# Mutating a minibinder against a Zunongwangia Mop domain-containing protein

The target was a Mop domain-containing protein from Zunongwangia.

Target sequence: MNNLSGKIKHIKNSEYLSEVSIELENNSIFSVFLVETPQSASYLAPDKKIKLLFKETEVIISKHLMPEISIRNQLKAEIIEIKPGKILSEIVLKSAVGEIKSLLSSALLQQMNFAESQEVLILVKANEIMLSE

Starting binder sequence: VRVTSTLFVVIAKDDDALVAAIRAEIAKPRGGYPVPPESIRLERDDDDDDDEVNLNVSFTVEADPDDVVALADAATEVRAEVRELVRNN

Predicted complex (target, then binder):
């Protein structure tokens, strides 16, 4: 489980759905979707400290640092360790906001030629992030 | 400590029985990682042109202690159970 710290910057909501913009420590913005509003949940307010939690299996890695892709949540990171497994392999990354782990297919890892010290982009879909006050 | 999770599933339009089953699955008693029934949000998108609609789902896992990772793992399991229930519809 990845765990990042941030602060709620902006909330855009409909009747029951909110898009929450969270500023990370490096001033990057991550978006998260919730079926809650500022009216139904008191912690949904600007300047509230929040943790972002997401599974290692939901971390996408791109070798392109500016991809044309419909995922807004993007963060530059450096590969610091590659842990090969039989079916799933782990990549440990360092970013400006902390350590991030990704799990991917071991077969895919062999094709992609990732290297330690390589700068990459990590991506996470807004609907795969959980929040904790 | 609380962890709030959200997911989107596609269901048949007007399938009230499935919506009730999803609520019951999320609310199912789980040792050590309860989901308060009042935290469960289920909202359909209004689209009159399709036989299927998006169901927007949120819930909160609460426990006392500081193990936010264990709560997030429990929330991940609830998400997987809901997706399996929808797939077996």
């Amino acid at each position: 489980m990845n765990n990042l710290s941030g602060k709620i910057k902006h909330i855009k909501n409909s009747e029951y759905l909110s898009e929450v913009s969270i500023e990370l420590e490096n001033n990057s913005i991550f978006s998260v979707f919730l079926v809650e509003t500022p009216q139904s949940a008191s912690y949904l307010a600007p300047d509230k400290k929040i943790k972002l939690l997401f599974k290692e299996t939901e971390v996408i890695i791109s070798k392109h640092l500016m991809p044309e892709i419909s995922i807004r949540n993007q963060l530059k990171a450096e590969i610091i360790e590659i842990k090969p497994g039989k079916i799933l392999s782990e990549i440990v990354l360092k970013s400006a906001v902390g350590e991030i782990k990704s799990l991917l297919s071991s077969a895919l890892l062999q094709q992609m030629n990732f290297a330690e010290s390589q700068e990459v982009l990590i991506l996470v879909k807004a609907n795969e992030i959980m929040l904790s006050e | 400590v609380r962890v709030t999770s959200t997911l989107f599933v596609v269901i048949a339009k007007d399938d009230d029985a499935l919506v009730a089953a999803i609520r019951a699955e999320i609310a199912k008693p789980r040792g050590g990682y309860p989901v308060p029934p009042e935290s469960i949000r289920l909202e359909r998108d209004d689209d009159d042109d399709d036989d299927e609609v998006n169901l927007n789902v949120s819930f909160t896992v609460e426990a006392d202690p500081d193990d936010v990772v264990a709560l997030a793992d429990a929330a991940t399991e609830v998400r997987a159970e809901v997706r399996e229930l929808v797939r077996n519809n």

All structures and binding effects described here were predicted by computation, and none was measured.

## Candidate 1: valine in place of Thr6, tyrosine in place of Phe8

Both mutations sat on the binder's first strand. Thr6 had hydrogen-bonded to the backbone of target Phe33 and touched Phe33 and Leu34, while binder Phe8 had rested against target Leu17, Phe33 and Asn127.

Predicted affinity decreased sharply, and the starting design was kept. The binder could not be placed reliably on the target. Valine lacks threonine's hydrogen-bonding hydroxyl, and tyrosine brings a hydroxyl into a largely nonpolar site, so either could have contributed.

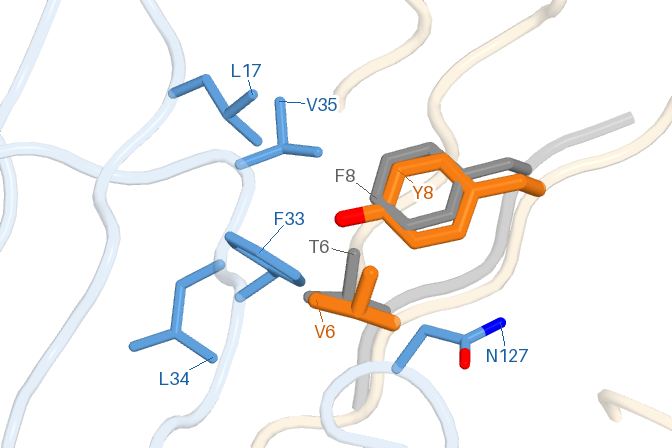
Valine in place of Thr6 and tyrosine in place of Phe8, with old side chains gray, new ones orange, and target Leu17, Phe33, Leu34, Val35 and Asn127 blue. In every panel, a dashed line is a polar contact in that particular model; the description keeps to bonds found in a majority of the models.

## Candidate 2: alanine in place of Val69, glutamine in place of Arg79

On the binder's second helix, Val69 had leaned on target Met1. Arg79 had formed a salt bridge with target Glu128 and a hydrogen bond to the Asn127 backbone.

Predicted binding was reduced, and the pair was dropped. Ala69 only grazed Met1, and Gln79 held no lasting contact. Binder Arg83 also lost its bridge to Glu128 and Thr6 let go of target Phe33, although binder Asn56 gained contacts with target Tyr16 and Val35. Lost charge pairing was a plausible cause, but the smaller alanine may also have mattered.

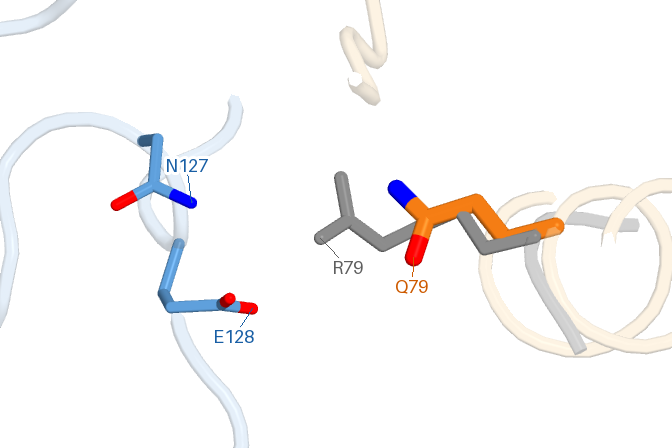
Glutamine in place of Arg79, with target Asn127 and Glu128.

## Candidate 3: tyrosine in place of Phe8, glycine in place of Arg41

Binder Phe8 had contacted target Leu17, Phe33 and Asn127, and Arg41, on the second strand, had lain against target Val35.

The combination was predicted to be very harmful and was discarded. No dependable bound arrangement emerged. Besides any cost from the tyrosine, glycine removed a contacting side chain and may have loosened the strand.

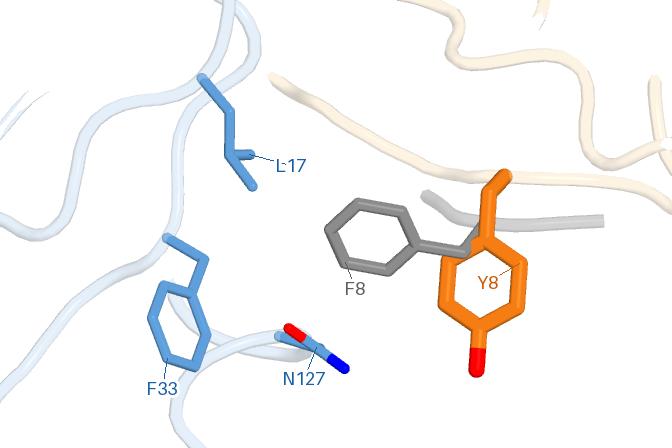
Tyrosine in place of Phe8, with target Leu17, Phe33 and Asn127.

## Candidate 4: threonine in place of Val68, lysine in place of Val69

These neighbors on the binder's second helix had made nonpolar contacts, Val68 with target Leu53 and Val69 with target Met1.

Predicted affinity decreased, so neither mutation was kept. Thr68 still touched Leu53, but Lys69 hardly reached Met1, and binder Asp45 lost its hydrogen bond to target Tyr16. This hydrophobic patch probably suited the more polar pair less well.

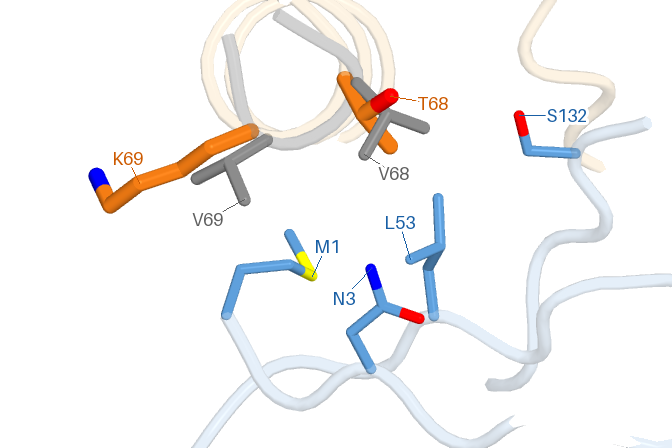
Threonine in place of Val68 and lysine in place of Val69, with target Met1, Asn3, Leu53 and Ser132.

## Candidate 5: leucine in place of Val69, tyrosine in place of Ala75

In the same helix, Val69 had touched target Met1, while Ala75 had only brushed target Met130.

Predicted binding was greatly reduced, and the starting design stayed. Without a trustworthy model of the complex, contacts could not explain the loss. Both side chains grew, so crowding was one possibility.

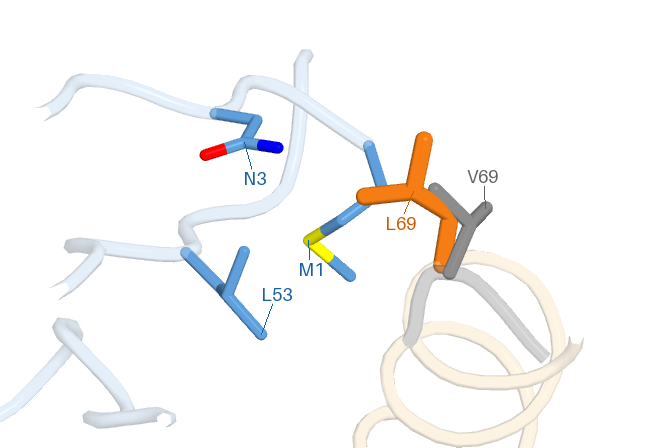
Leucine in place of Val69, with target Met1, Asn3 and Leu53.

## Candidate 6: tyrosine in place of Phe8

This time the only mutation was on the binder ring that had nestled against target Leu17, Phe33 and Asn127.

It was predicted to be harmful and was not retained. The binder's placement again became uncertain, perhaps because the added hydroxyl lacked room or a hydrogen-bond partner. Candidates 1 and 3 had fared worse still, suggesting that their mutations at Thr6 and Arg41 added costs of their own.

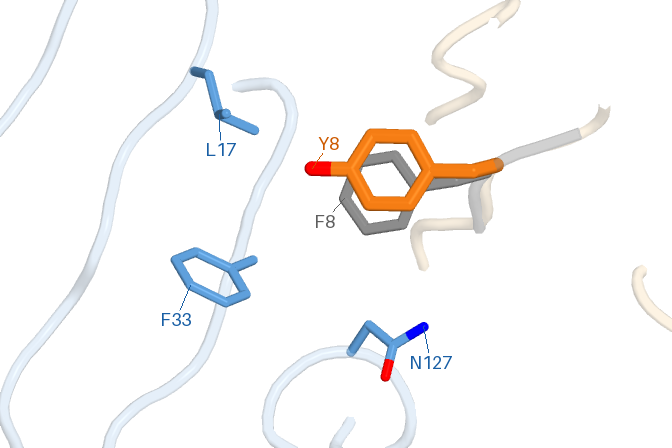
Tyrosine in place of Phe8, beside target Leu17, Phe33 and Asn127.

## Candidate 7: isoleucine in place of Val3

Val3, early in the binder's first strand, had sat against target Met130.

Predicted affinity decreased steeply, and valine stayed. No reliable binding mode was found, so the reason remained speculative. The flanking binder residues Arg2 and Thr4 made backbone hydrogen bonds with target Ser132 and Leu131 in the starting design, and even one extra carbon might have disturbed that strand pairing.

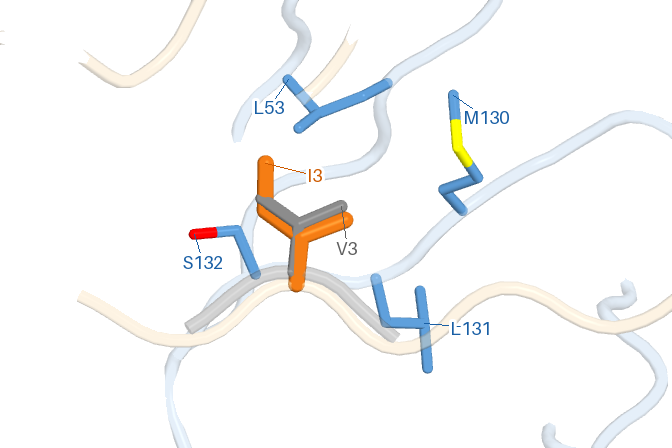
Isoleucine in place of Val3, with target Leu53, Met130, Leu131 and Ser132.

## Candidate 8: alanine in place of Val68

This mutation trimmed a side chain on the binder's second helix that had touched target Leu53.

Predicted binding was essentially unchanged, and the mutation was not adopted. Ala68 still reached Leu53, while binder Asn56 and Ala72 gained contacts with target Val35 and Met130, respectively. A small nonpolar group apparently sufficed here.

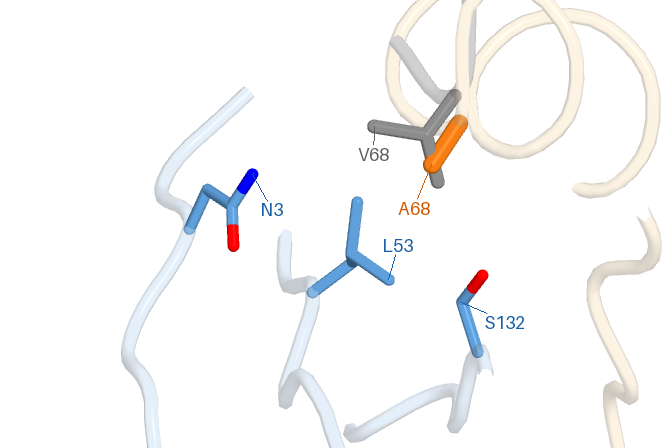
Alanine in place of Val68, with target Asn3, Leu53 and Ser132.

## Candidate 9: lysine in place of Arg41, valine in place of Glu43

On the binder's second strand, Arg41 had touched target Val35, and Glu43 had lain against target Tyr16 and Val35.

Predicted affinity increased, making this the best design so far. Lys41 and Val43 kept the same partners, so the contacts alone did not explain the gain. Valine favors strands and may have suited these hydrophobic neighbors better than a carboxylate, but neither mutation was tested separately.

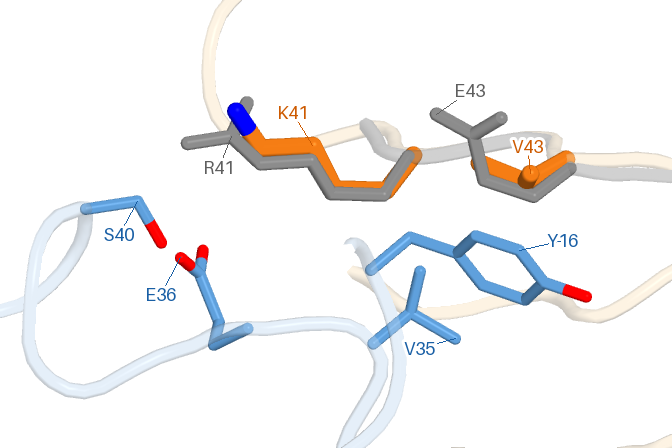
Lysine in place of Arg41 and valine in place of Glu43, with target Tyr16, Val35, Glu36 and Ser40.

## Candidate 10: glycine in place of Ser58

In the updated design, Ser58 on the binder's third strand had touched target Val35 and hydrogen-bonded to its backbone.

Predicted binding was improved, and glycine was carried forward with Lys41 and Val43. Gly58 scarcely met Val35, and binder Val43 lost contact with it, but binder Thr6 now hydrogen-bonded to the Val35 backbone. Removing the serine side chain may have let this target loop settle against the first strand.

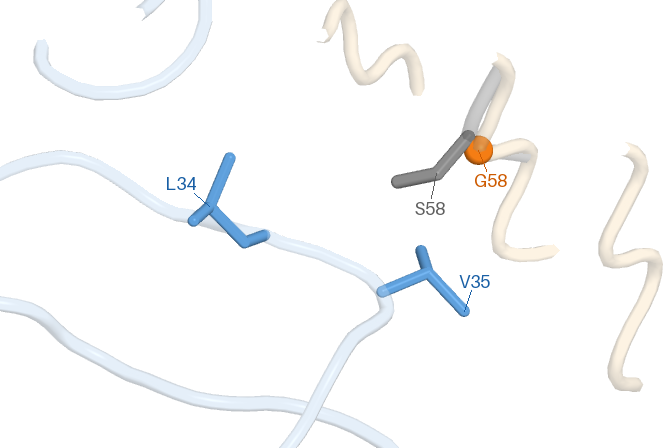
Glycine in place of Ser58, with target Leu34 and Val35.

## Candidate 11: methionine in place of Ala72, tyrosine in place of Thr76

Along the binder's second helix, Ala72 had fitted against target Met1 and Leu53, and Thr76 against target Lys55.

A large decrease in predicted affinity ruled the pair out. Yet Met72 added contacts with target Phe54 and Lys55, and Tyr76 touched target Lys55 and Met130 while hydrogen-bonding to the Lys55 and Glu128 backbones. Binder Ala75 also reached Met130. These gains did not explain the result; the bulky residues may have strained the helix's fit.

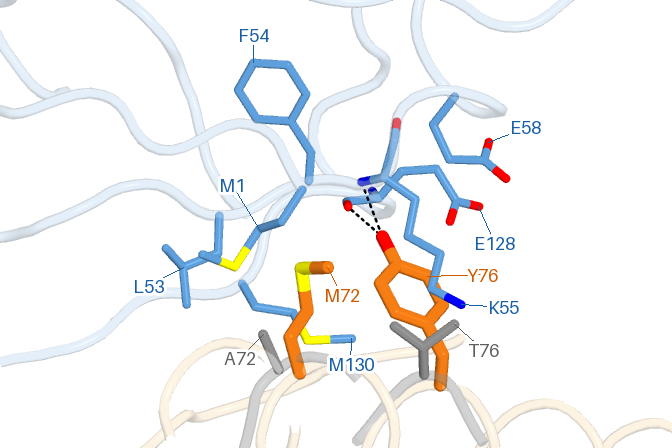
Methionine in place of Ala72 and tyrosine in place of Thr76, with target residues including Met1, Leu53, Phe54, Lys55, Glu128 and Met130.

## Candidate 12: leucine in place of Arg2

Arg2, on the binder's first strand, had made a backbone hydrogen bond with target Ser132 and a salt bridge with target Glu133.

Predicted binding was reduced, so arginine remained. Leu2 preserved the hydrogen bond but could not pair with Glu133, which pointed to the lost charge as the likely cause.

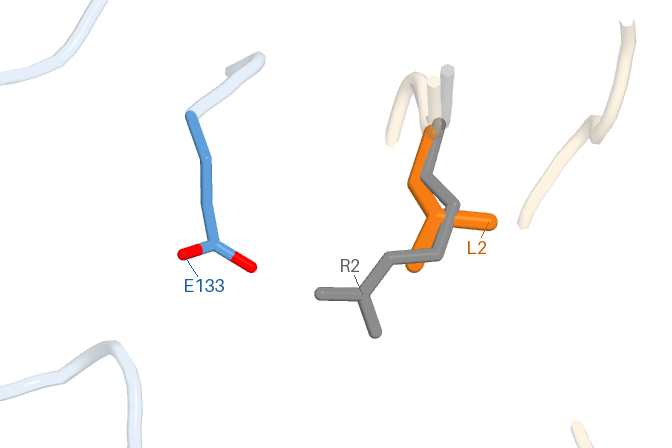
Leucine in place of Arg2, with target Glu133.

## Candidate 13: lysine in place of Val3

In the best design so far, this first-strand valine had touched both Leu53 and Met130 of the target.

Lysine was predicted to be very harmful and was rejected. The complex could not be modelled with confidence. Burying a charge among nonpolar residues is costly, but the similar result with isoleucine suggested that size or shape also mattered.

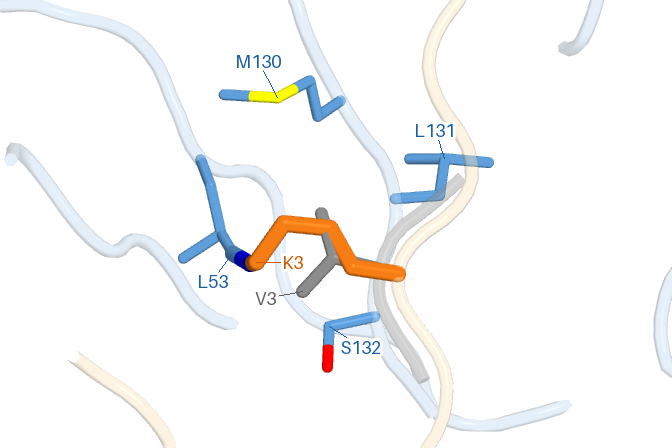
Lysine in place of Val3, with target Leu53, Met130, Leu131 and Ser132.

## Candidate 14: alanine in place of Ser5, glutamate in place of Asp73

Ser5 on the binder's first strand had rested on target Met130, and Asp73 on its second helix had formed a salt bridge with target Lys55.

Predicted affinity increased, and both mutations joined the best design so far. Ala5 kept the Met130 contact. Glu73 kept the bridge and also lay against target Met1 and Lys55, though near the like-charged Glu56. Binder Arg79 reached Met130 but lost its hydrogen bond to target Asn127, and binder Thr6 lost its contacts with target Leu34 and Val35. A nonpolar residue beside methionine, glutamate's longer reach, or both could have helped.

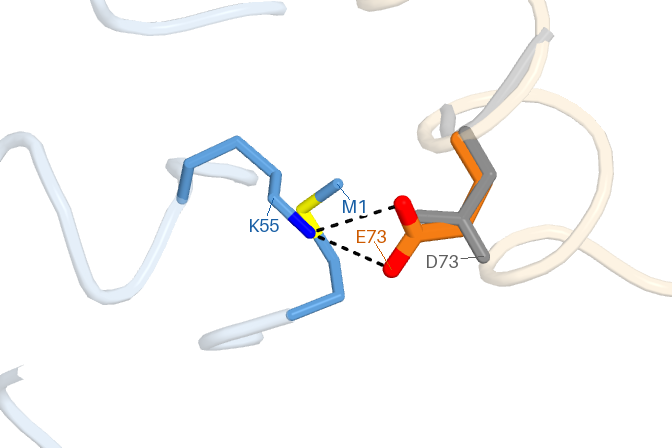
Glutamate in place of Asp73, with target Met1 and Lys55.

## Candidate 15: isoleucine in place of Val57, lysine in place of Arg79

Val57 on the binder's third strand had only skimmed target Val35. On the second helix, Arg79 had touched target Met130 and held Glu128 through a salt bridge and a hydrogen bond to its backbone.

The pair was predicted to be harmless but offered no clear gain and was left out. Ile57 stayed marginal, and Lys79 retained only the salt bridge. Together with candidate 2, this suggested that positive charge was the main need at position 79.

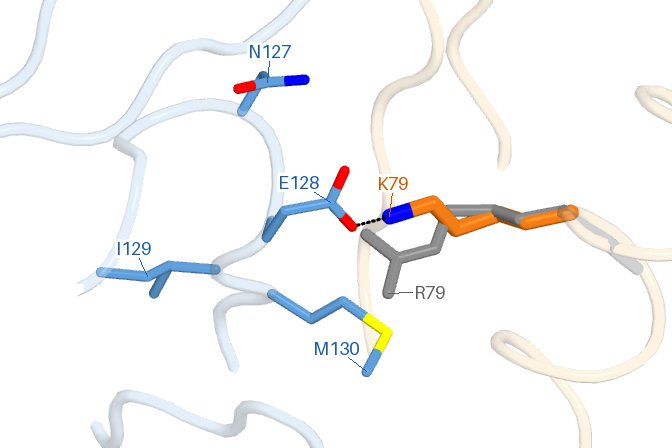
Lysine in place of Arg79, with target Asn127, Glu128, Ile129 and Met130.

## Candidate 16: phenylalanine in place of Val68

This mutation put an aromatic ring on the binder's second helix, where valine had met target Leu53.

Predicted binding was reduced, and valine was kept. Phe68 touched target Asn3 and Lys51 as well as Leu53, but a salt bridge between binder Lys41 and target Glu36 disappeared. Since alanine had been tolerated, the ring may have been too large, shifting the binder.

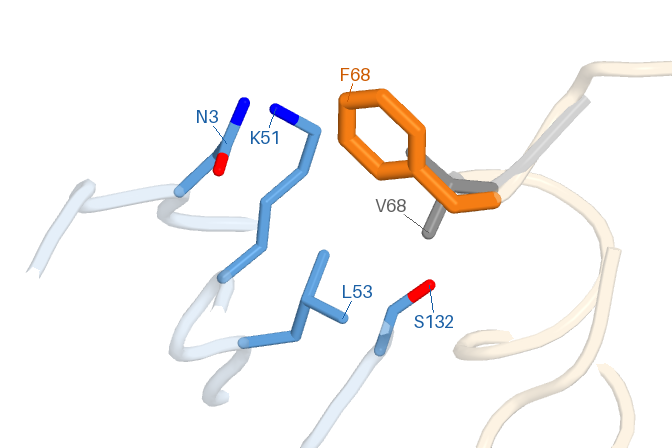
Phenylalanine in place of Val68, with target Asn3, Lys51, Leu53 and Ser132.

## Candidate 17: isoleucine in place of Val57, serine in place of Thr76

The binder's third-strand Val57 had made glancing contact with target Val35, and its second-helix Thr76 had leaned on target Lys55.

Predicted binding was about unchanged, and neither mutation was carried forward. Ile57 remained peripheral and Ser76 still touched Lys55, suggesting that threonine's methyl group was dispensable. Binder Lys41 lost its bridge to target Glu36, and binder Glu73 no longer pressed against Lys55, without evident net cost.

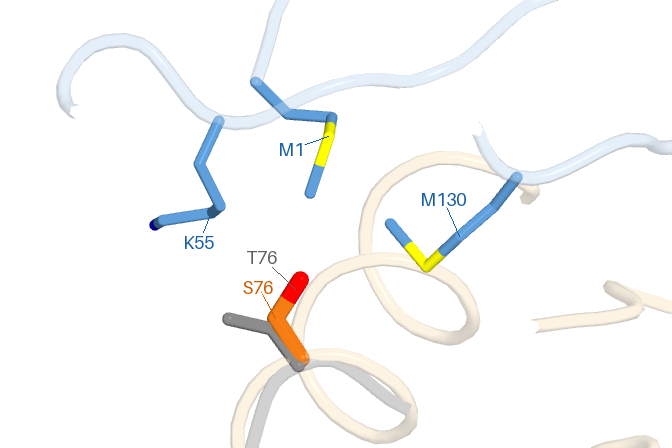
Serine in place of Thr76, with target Met1, Lys55 and Met130.

## The final design

Candidate 14 was the best overall, with predicted binding greatly improved over the start and a confidently modelled interface. It carried alanine in place of Ser5, lysine in place of Arg41, valine in place of Glu43, glycine in place of Ser58 and glutamate in place of Asp73.

Final binder sequence: VRVTATLFVVIAKDDDALVAAIRAEIAKPRGGYPVPPESIKLVRDDDDDDDEVNLNVGFTVEADPDDVVALAEAATEVRAEVRELVRNN

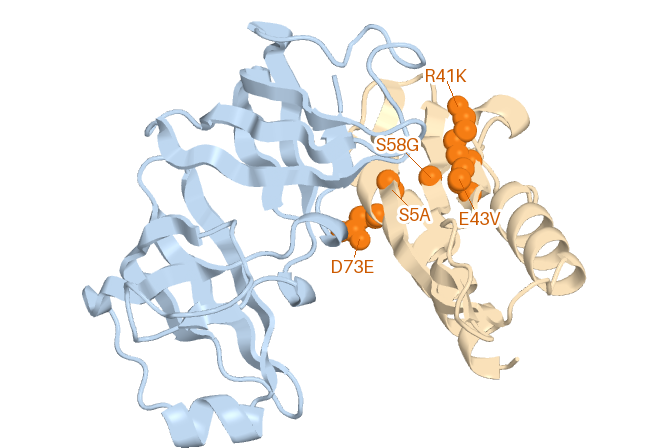
The final complex, with the target pale blue, the binder pale orange and side chains that differ from the start as orange spheres.

## What this target wants from a binder

The predictions favored a closely fitted first strand, with backbone hydrogen bonds from binder Arg2 and Thr4 to target Ser132 and Leu131. Along it, they preferred a positive charge at position 2 for target Glu133, valine at 3 against Met130, and phenylalanine at 8 against Leu17, Phe33 and Asn127. Paired mutations gave weaker support for alanine at 5 and a hydrogen-bonding threonine at 6.

Near target Tyr16, Val35 and Glu36, the favored binder residues were Lys41 and Val43 as a pair, plus Gly58.

On the second helix, the models favored compact side chains at 68, 69, 72 and 76 against target Met1, Leu53 and Lys55. They also favored complementary charges: binder Glu73 for target Lys55, and positive residues at 79 and 83 for target Glu128. Most of this evidence came from paired mutations, and Arg83 was never varied.

The predictions argued against enlarging Val3, adding a hydroxyl to Phe8, removing the charges facing the target's glutamates, or loading the helix with bulky residues. Extra contacts alone were a poor guide, since bulky candidates gained them while predicted affinity decreased.